# A Nanobody Interface on YALI0C09592p

An arginine on a helix of YALI0C09592p, a protein from Yarrowia lipolytica, stood out in a binding site otherwise rich in aspartates and nonpolar side chains. The binder was a nanobody. All structures and binding effects described here were computed and should not be taken as experimental findings.

Target sequence: MKFSLITTTLVLLTVGSALPAPADNAPYACHKTCGEMILDSRKCASGNSWNRDCLCDPGTPFFDALDPCLQCGAALWNDYGSYLEPPLAFCGFPTKPY

Starting binder: QVQLVESGGGLVQAGGSLRLSCAASGFTVSDYVMWWYRQAPGKEREWVAAIDKSGGRTWYADSVKGRFTISRDNAKNTVYLQMNSLKPEDTAVYYCNVFITDGGGTGTDYWGQGTQVTVSA

Backbone model:
């Protein structure tokens, strides 16, 4: 999502404004949080799946990143979704950003 | 022998409330993370709520935060899910779950048979 600034200066009486910020508008914190969530899921890999208590239990890094990542990850999902959806589904967690 | 038995489901109008129970045997509920999941027809099972070991910290899926409350009664070895402000999208079979490790990094998920919750518009 990507919004342009809105300035309250009267010099913008022309209708030329509007766009959102650069194409990657997600805060860098969101990129970091969702990216670390991917890496945390890989630490719990077990064969072709995951170790359930390593990945899914409350207090694990993956679980703790759930809300922070999904609350802001919509703009990132084209890049991050394919890596996060499988471990999210394994835990029965939401597989899409809020 | 580990066993989980859910009860308390039923038909309720939107805006109503239900309290689900999960009676556990073969283990002590306060020694493990206890979970509620639900599965609507044609959908994958999804997490609803969790309650931690002895400290009793609780966690909720975003879709139910503020409406559902997980709790337990250690004397009865029972976990509860209080569901308020129910919506048609809460219609599902609700399952209680525990994962019990065997030592050595593996373990077994135990599930109850589920209790049906149906919320009419």
């Amino acid at each position: 999502m990507k919004f342009s600034l809105i300035t309250t200066t009267l010099v913008l009486l022309t209708v030329g404004s509007a766009l959102p910020a650069p194409a990657d508008n997600a805060p860098y914190a969101c990129h970091k949080t969702c990216g670390e969530m991917i890496l945390d899921s890989r630490k719990c890999a077990s064969g072709n799946s995951w170790n359930r208590d390593c990945l899914c239990d409350p207090g694990t890094p993956f679980f703790d990143a759930l809300d922070p990542c999904l609350q802001c990850g919509a703009a990132l999902w084209n890049d991050y979704g394919s890596y996060l959806e499988p471990p999210l589904a394994f835990c029965g967690f939401p597989t899409k950003p809020y | 022998q580990v066993q989980l038995v859910e009860s308390g489901g039923g038909l309720v109008q939107a805006g109503g409330s239900l309290r689900l129970s999960c009676a556990a045997s073969g283990f002590t509920v306060s020694d493990y993370v206890m979970w509620w999941y639900r599965q609507a027809p044609g959908k994958e099972r999804e997490w609803v709520a969790a309650i931690d070991k002895s400290g009793g910290r609780t966690w909720y899926a975003d879709s139910v935060k503020g409406r559902f409350t997980i709790s337990r009664d250690n004397a009865k070895n029972t976990v509860y899910l209080q569901m308020n402000s129910l919506k048609p999208e809460d219609t599902a079979v609700y399952y209680c779950n525990v994962f019990i490790t065997d030592g050595g990094g593996t373990g077994t998920d135990y599930w109850g048979q589920g209790t049906q919750v149906t919320v009419s518009a």

Numbering runs sequentially along each chain rather than by an antibody scheme. The arginine, target Arg52, met the binder's framework Tyr37 and CDR3 residues Asn97, Phe99 and Asp109. Target Pro58, in a loop, lay against Val33 and Trp35 of CDR1 and Trp59 of CDR2. Each mutant added binder swaps to the running best, initially the starting design, and swaps were kept only when the mutant improved on it.

## Around the target's arginine and proline

The first mutant combined D52L, F99I and T106S. Binder Phe99 had rested against target Arg52 and Asp53, while the other positions lacked steady partners. The mutant was predicted to be the weaker binder. It could not be placed reliably on the target, so the loss of the aromatic ring is only a possible cause.

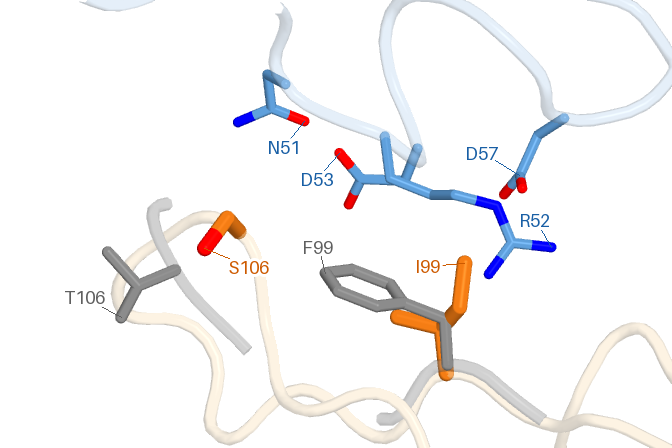
F99I and T106S on the earlier pose near target Arg52 and Asp53, with old side chains gray, new ones orange and target residues blue. Here and below, any dashes link polar atoms that lie close in one sampled model; the discussion ignores those that don't recur across predictions.

W35D and D109V replaced a tryptophan touching target Cys56, Asp57, Pro58 and Phe93, and an aspartate salt-bridged to target Arg52. Against the running best, the pair likely lost on binding. No dependable pose emerged, but valine cannot form a salt bridge, and a carboxylate probably suited the tryptophan's site poorly.

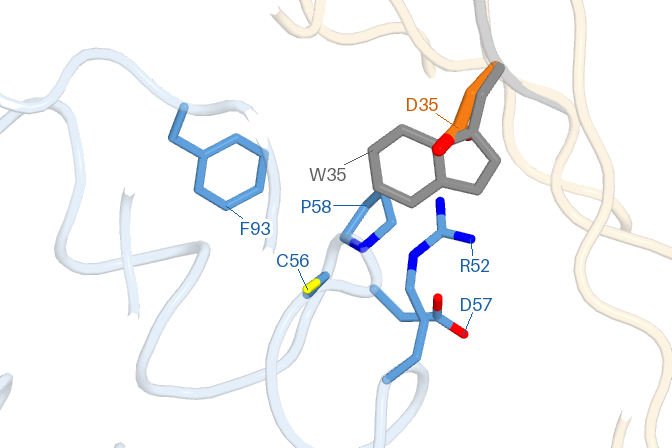
W35D on the earlier pose, among target Cys56, Asp57, Pro58 and Phe93.

V33F, G105L and D109R changed residues that had, respectively, touched target Pro58, grazed target Asn51 and paired with target Arg52. Following these swaps, the target was expected to be bound worse. The new contacts were uncertain, though an arginine facing another arginine suggests repulsion.

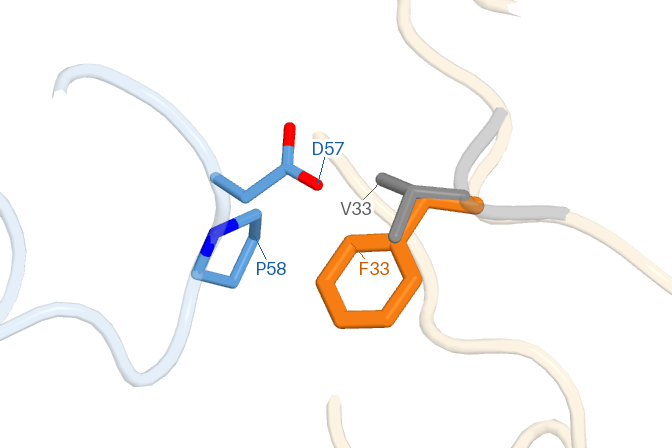
V33F on the earlier pose, beside target Asp57 and Pro58.

W35Q, W59I and D109Q exchanged the tryptophans on target Pro58 and the acidic partner of target Arg52. The modelled complex appeared less stable than the running best. Its geometry was unresolved, and losing either aromatic surface or charge could have been responsible.

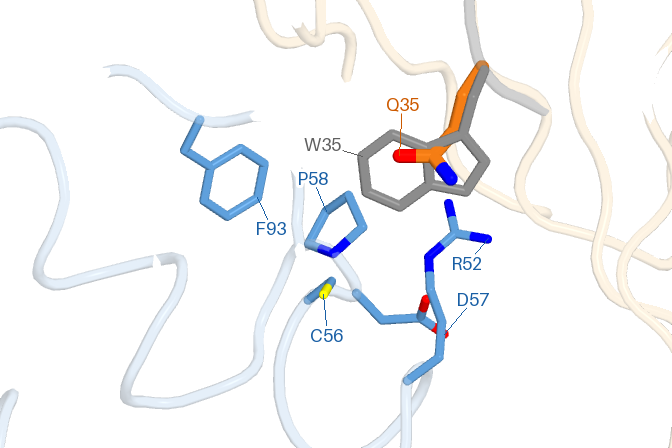
W35Q on the earlier pose, with target Cys56, Asp57, Pro58 and Phe93.

W59R came with I100L. Binder Trp59 had covered target Pro58 and Phe63, whereas binder Ile100 had no lasting contact. The swaps rendered the binder far stickier in the prediction, and it became the running best. Binder Arg59 preserved the packing and added a salt bridge to target Asp64, while binder Leu100 stayed disengaged. Elsewhere, binder Val33 reached target Asp57, binder Thr101 hydrogen-bonded to target Asp53, and binder Trp47 left target Leu66. Arginine's nonpolar stem and charged tip probably suited this mixed surface, although neither swap was tested alone.

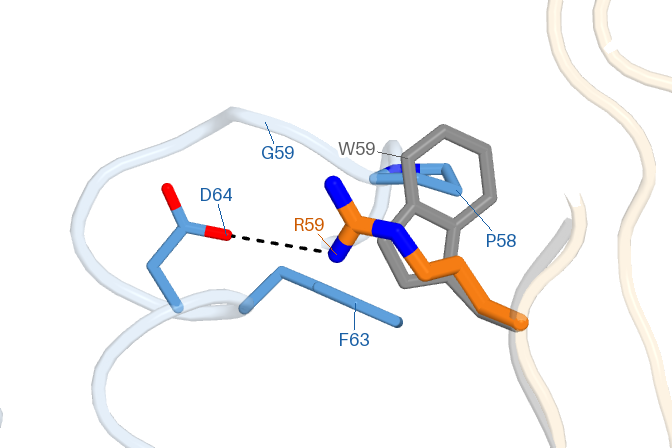
W59R near target Pro58, Phe63 and Asp64, with the old binder laid onto the new pose.

W35Y, A50G and N97D altered the tryptophan on the target's Pro58 loop, an alanine grazing that proline, and an asparagine hydrogen-bonded to target Arg52. Built from the running best, this mutant was computed to be much the weaker binder. It had no trustworthy pose, but the smaller side chains may have left a gap around the proline.

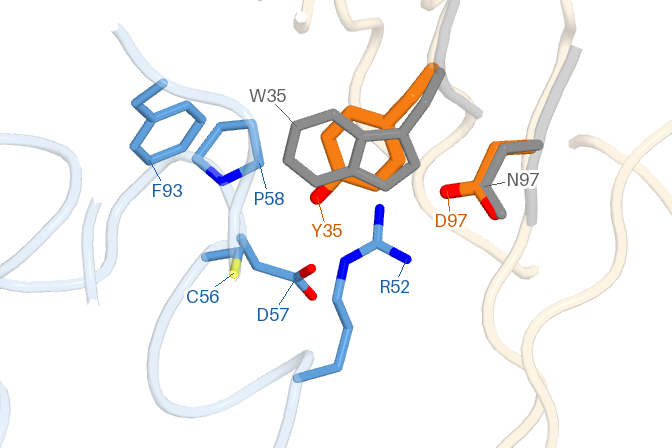
W35Y and N97D on the earlier pose, with target Arg52, Pro58 and Phe93.

## CDR3 and the helix carrying target Asp53

F99I and Y110P removed the ring lying on target Arg52 and Asp53 and a tyrosine with no steady target contact. By prediction, the pair lost heavily on binding. The new contacts could not be established. Isoleucine may have replaced the flat ring poorly, or proline may have distorted CDR3.

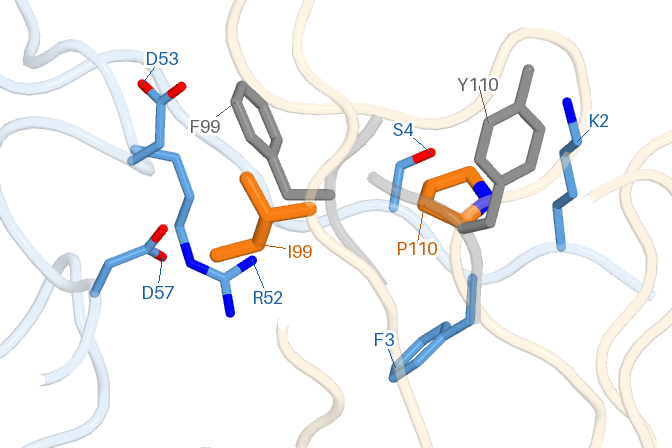
F99I and Y110P on the earlier pose, with target residues including Phe3, Arg52 and Asp53.

N97Y and F99V changed a hydrogen-bonding partner and a packing partner of target Arg52. Afterwards, the target was expected to be bound far worse. Without a reliable pose, crowding by tyrosine and poor coverage by valine remain conjectures.

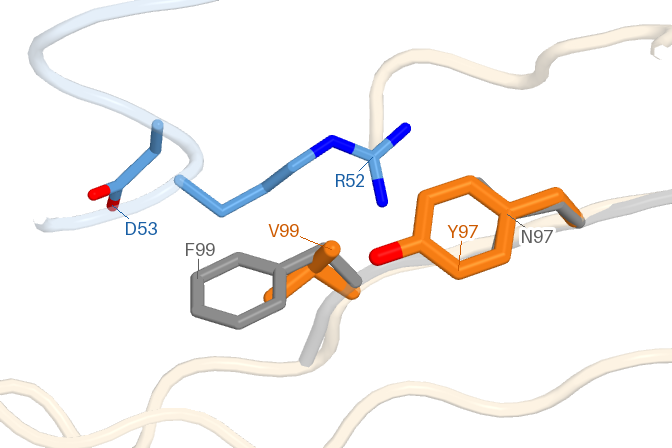
N97Y and F99V on the earlier pose, beside target Arg52 and Asp53.

D31N, D52E and T101R came next. Binder Asp31 had no regular partner, binder Asp52 had brushed target Pro58, and binder Thr101 had hydrogen-bonded to target Asp53. The modelled complex appeared more stable, and all three swaps were carried forward. Binder Arg101 formed a salt bridge with target Asp53, binder Glu52 settled against target Pro58, and binder Asn31 remained unengaged. Charge pairing and longer reach plausibly helped, though their shares could not be separated.

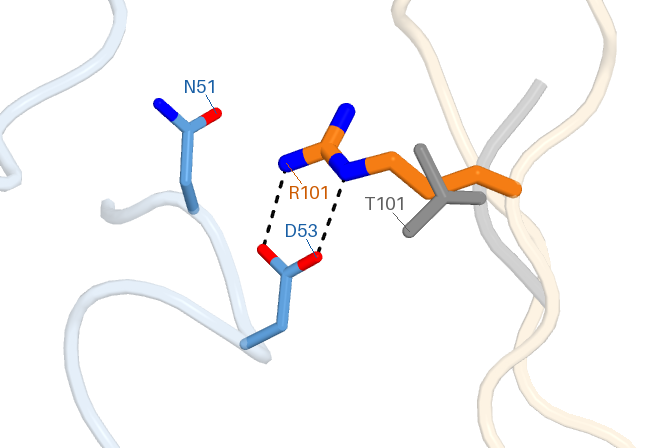
T101R beside target Asn51 and Asp53.

## The charged contacts of CDR2 and CDR3

E52D, R59W and R101T restored starting residues where the binder had touched target Pro58 and formed salt bridges to target Asp64 and Asp53. The swaps made the binder less sticky in the prediction. Binder Asp52 lost steady contact, binder Trp59 kept only the packing, and binder Thr101 returned to a hydrogen bond. This supported the value of the longer, charged side chains as a group.

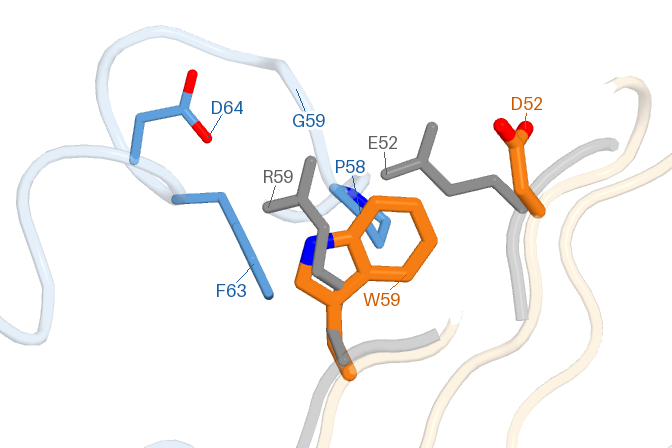
R59W and E52D near target Pro58, Phe63 and Asp64.

R59D, N97L and D109M replaced the arginine paired with target Asp64 and polar partners of target Arg52. This mutant was predicted to be a far weaker binder than the running best. Its placement was uncertain, but the new aspartate may have repelled target Asp64, and nonpolar side chains could not balance the charge of target Arg52.

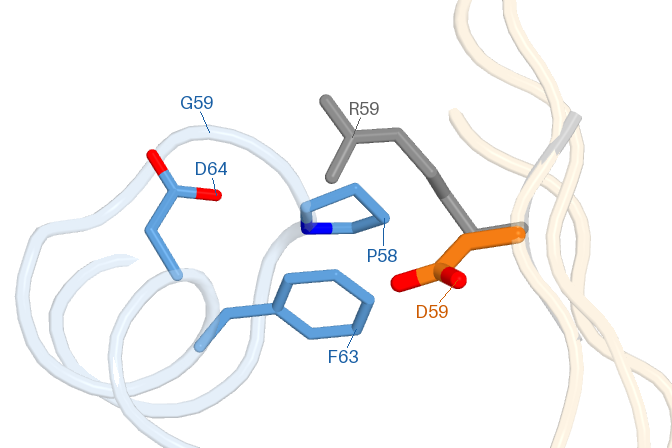
R59D on the earlier pose, near target Pro58, Phe63 and Asp64.

F99R and D109A exchanged the ring and the carboxylate that had held target Arg52. The pair likely lost on binding by a wide margin. No clear pose was found, but adding a positive charge while removing a negative one probably disfavored that arginine.

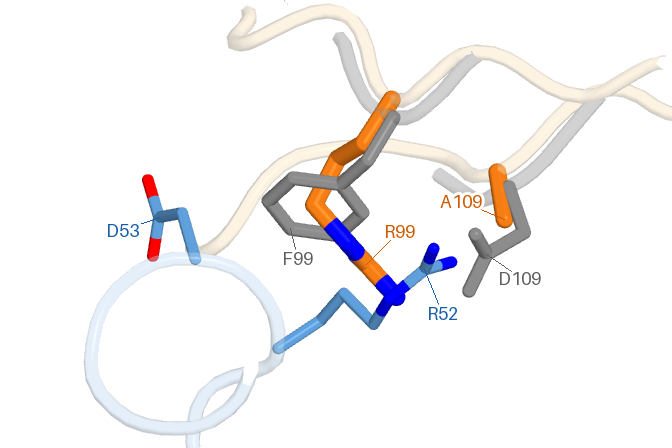
F99R and D109A on the earlier pose, beside target Arg52 and Asp53.

V33K and R101H changed the valine on target Pro58 and the arginine paired with target Asp53. Following them, the target was expected to be bound much worse. The contacts were undetermined. Histidine, being mostly neutral, may have given up the salt bridge, and lysine may have fitted poorly in the valine's space.

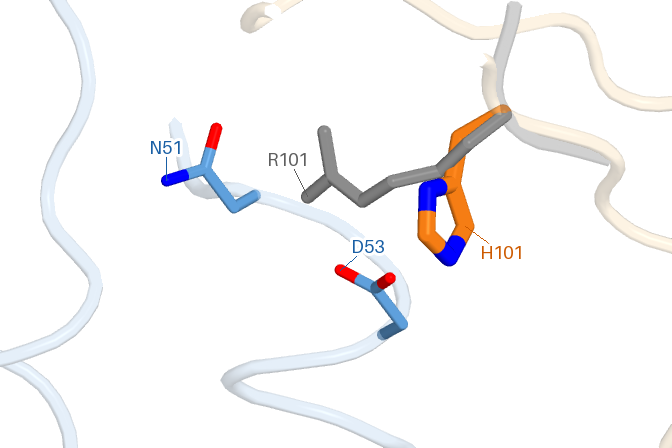
R101H on the earlier pose, near target Asn51 and Asp53.

E52I, T58R and R101S replaced the glutamate against target Pro58, a threonine without a steady partner, and the arginine on target Asp53. The computed complex appeared far less stable. Its arrangement was doubtful, though serine's inability to form a salt bridge offers one explanation.

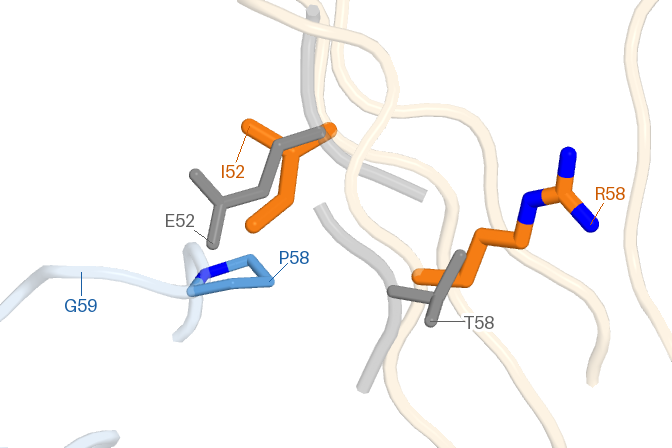
E52I and T58R near target Pro58 and Gly59.

F99R and R101N altered the ring over target Arg52 and Asp53 and the charged partner of that aspartate. In the prediction, they left the binder far less sticky. No pose was dependable, but an arginine at binder position 99 apparently could not make up for the lost ring and the lost charge at 101.

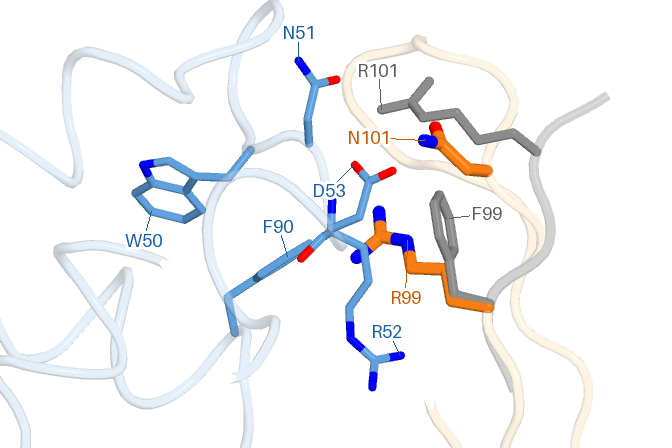
F99R and R101N on the earlier pose, with target Trp50, Arg52, Asp53 and Phe90.

## From target Arg52 to target Pro58

V33N and D109E changed the valine touching target Pro58 and the aspartate bridged to target Arg52. The mutant was predicted to be the stronger binder and became the running best. Binder Asn33 hydrogen-bonded to target Asp57, and binder Glu109 kept the salt bridge while also lying against target Arg52. Binder Trp35 lost contact with target Phe93, and binder Tyr37 lost its hydrogen bond to target Arg52. Together, the small polar group and the longer acid seemingly outweighed those losses.

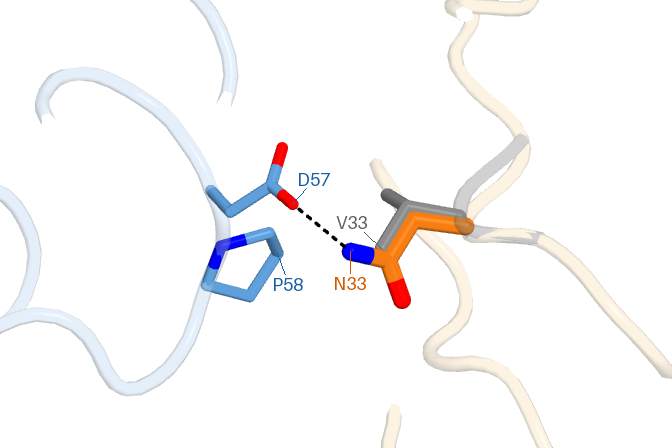
V33N beside target Asp57 and Pro58.

F99P and R101H replaced the ring spanning target Arg52 and Asp53 and the arginine bridged to the latter. Against the running best, they likely lost badly on binding. Binder Pro99 touched only target Arg52, binder His101 leaned on and hydrogen-bonded to target Asp53, and binder Tyr37 regained its bond to target Arg52. These contacts were apparently poor substitutes for aromatic packing and a salt bridge.

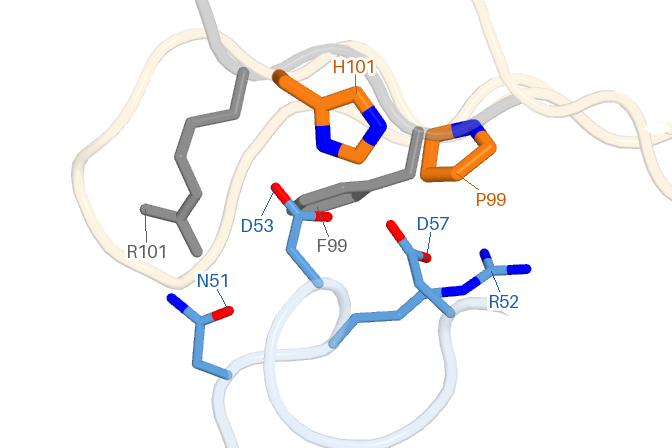
F99P and R101H with target Asn51, Arg52, Asp53 and Asp57.

A50H and N97D changed the alanine skimming target Pro58 and the asparagine bonded to target Arg52. Carrying them, the modelled complex appeared far less stable. No reliable contacts were available to explain this. Histidine may have been too bulky, and N97D, despite its complementary charge, was never tested alone.

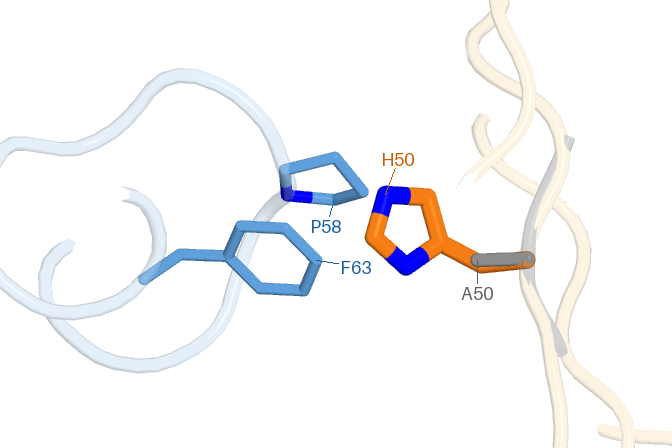
A50H on the earlier pose, near target Pro58 and Phe63.

## The whole interface

The best design overall carried D31N, V33N, D52E, W59R, I100L, T101R and D109E. It was predicted to bind far better than the start, with a confidently modelled interface.

Final binder: QVQLVESGGGLVQAGGSLRLSCAASGFTVSNYNMWWYRQAPGKEREWVAAIEKSGGRTRYADSVKGRFTISRDNAKNTVYLQMNSLKPEDTAVYYCNVFLRDGGGTGTEYWGQGTQVTVSA

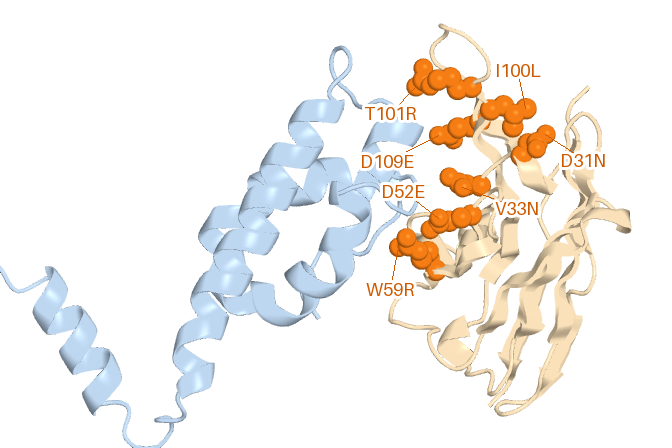
The final complex, with the target pale blue, the binder pale orange and side chains that differ from the start as orange spheres.

The predictions favored surrounding target Arg52 with an acid at binder position 109, a flat ring at 99 and a hydrogen-bonding amide at 97. They also favored binder arginines at 59 and 101, facing target Asp64 and Asp53. At the target's loop, binder Trp35 and Glu52 covered target Pro58, while binder Asn33 offered target Asp57 a hydrogen bond.

The framework supplied contacts that no swap tested. Binder Trp47 lay against target Phe63, Leu66 and Phe93, binder Tyr37 bonded to the backbone of target Cys91, and binder Lys65 paired with target Asp67.

Because swaps always came in groups, what to avoid is inferred from combinations. The predictions disfavored mutants that removed binder Trp35 or Phe99, neutralized or reversed the charge at binder position 109, or gave up the binder's arginine at 59 or 101. They favored keeping those aromatic contacts while reaching the target's charges with long side chains of opposite sign.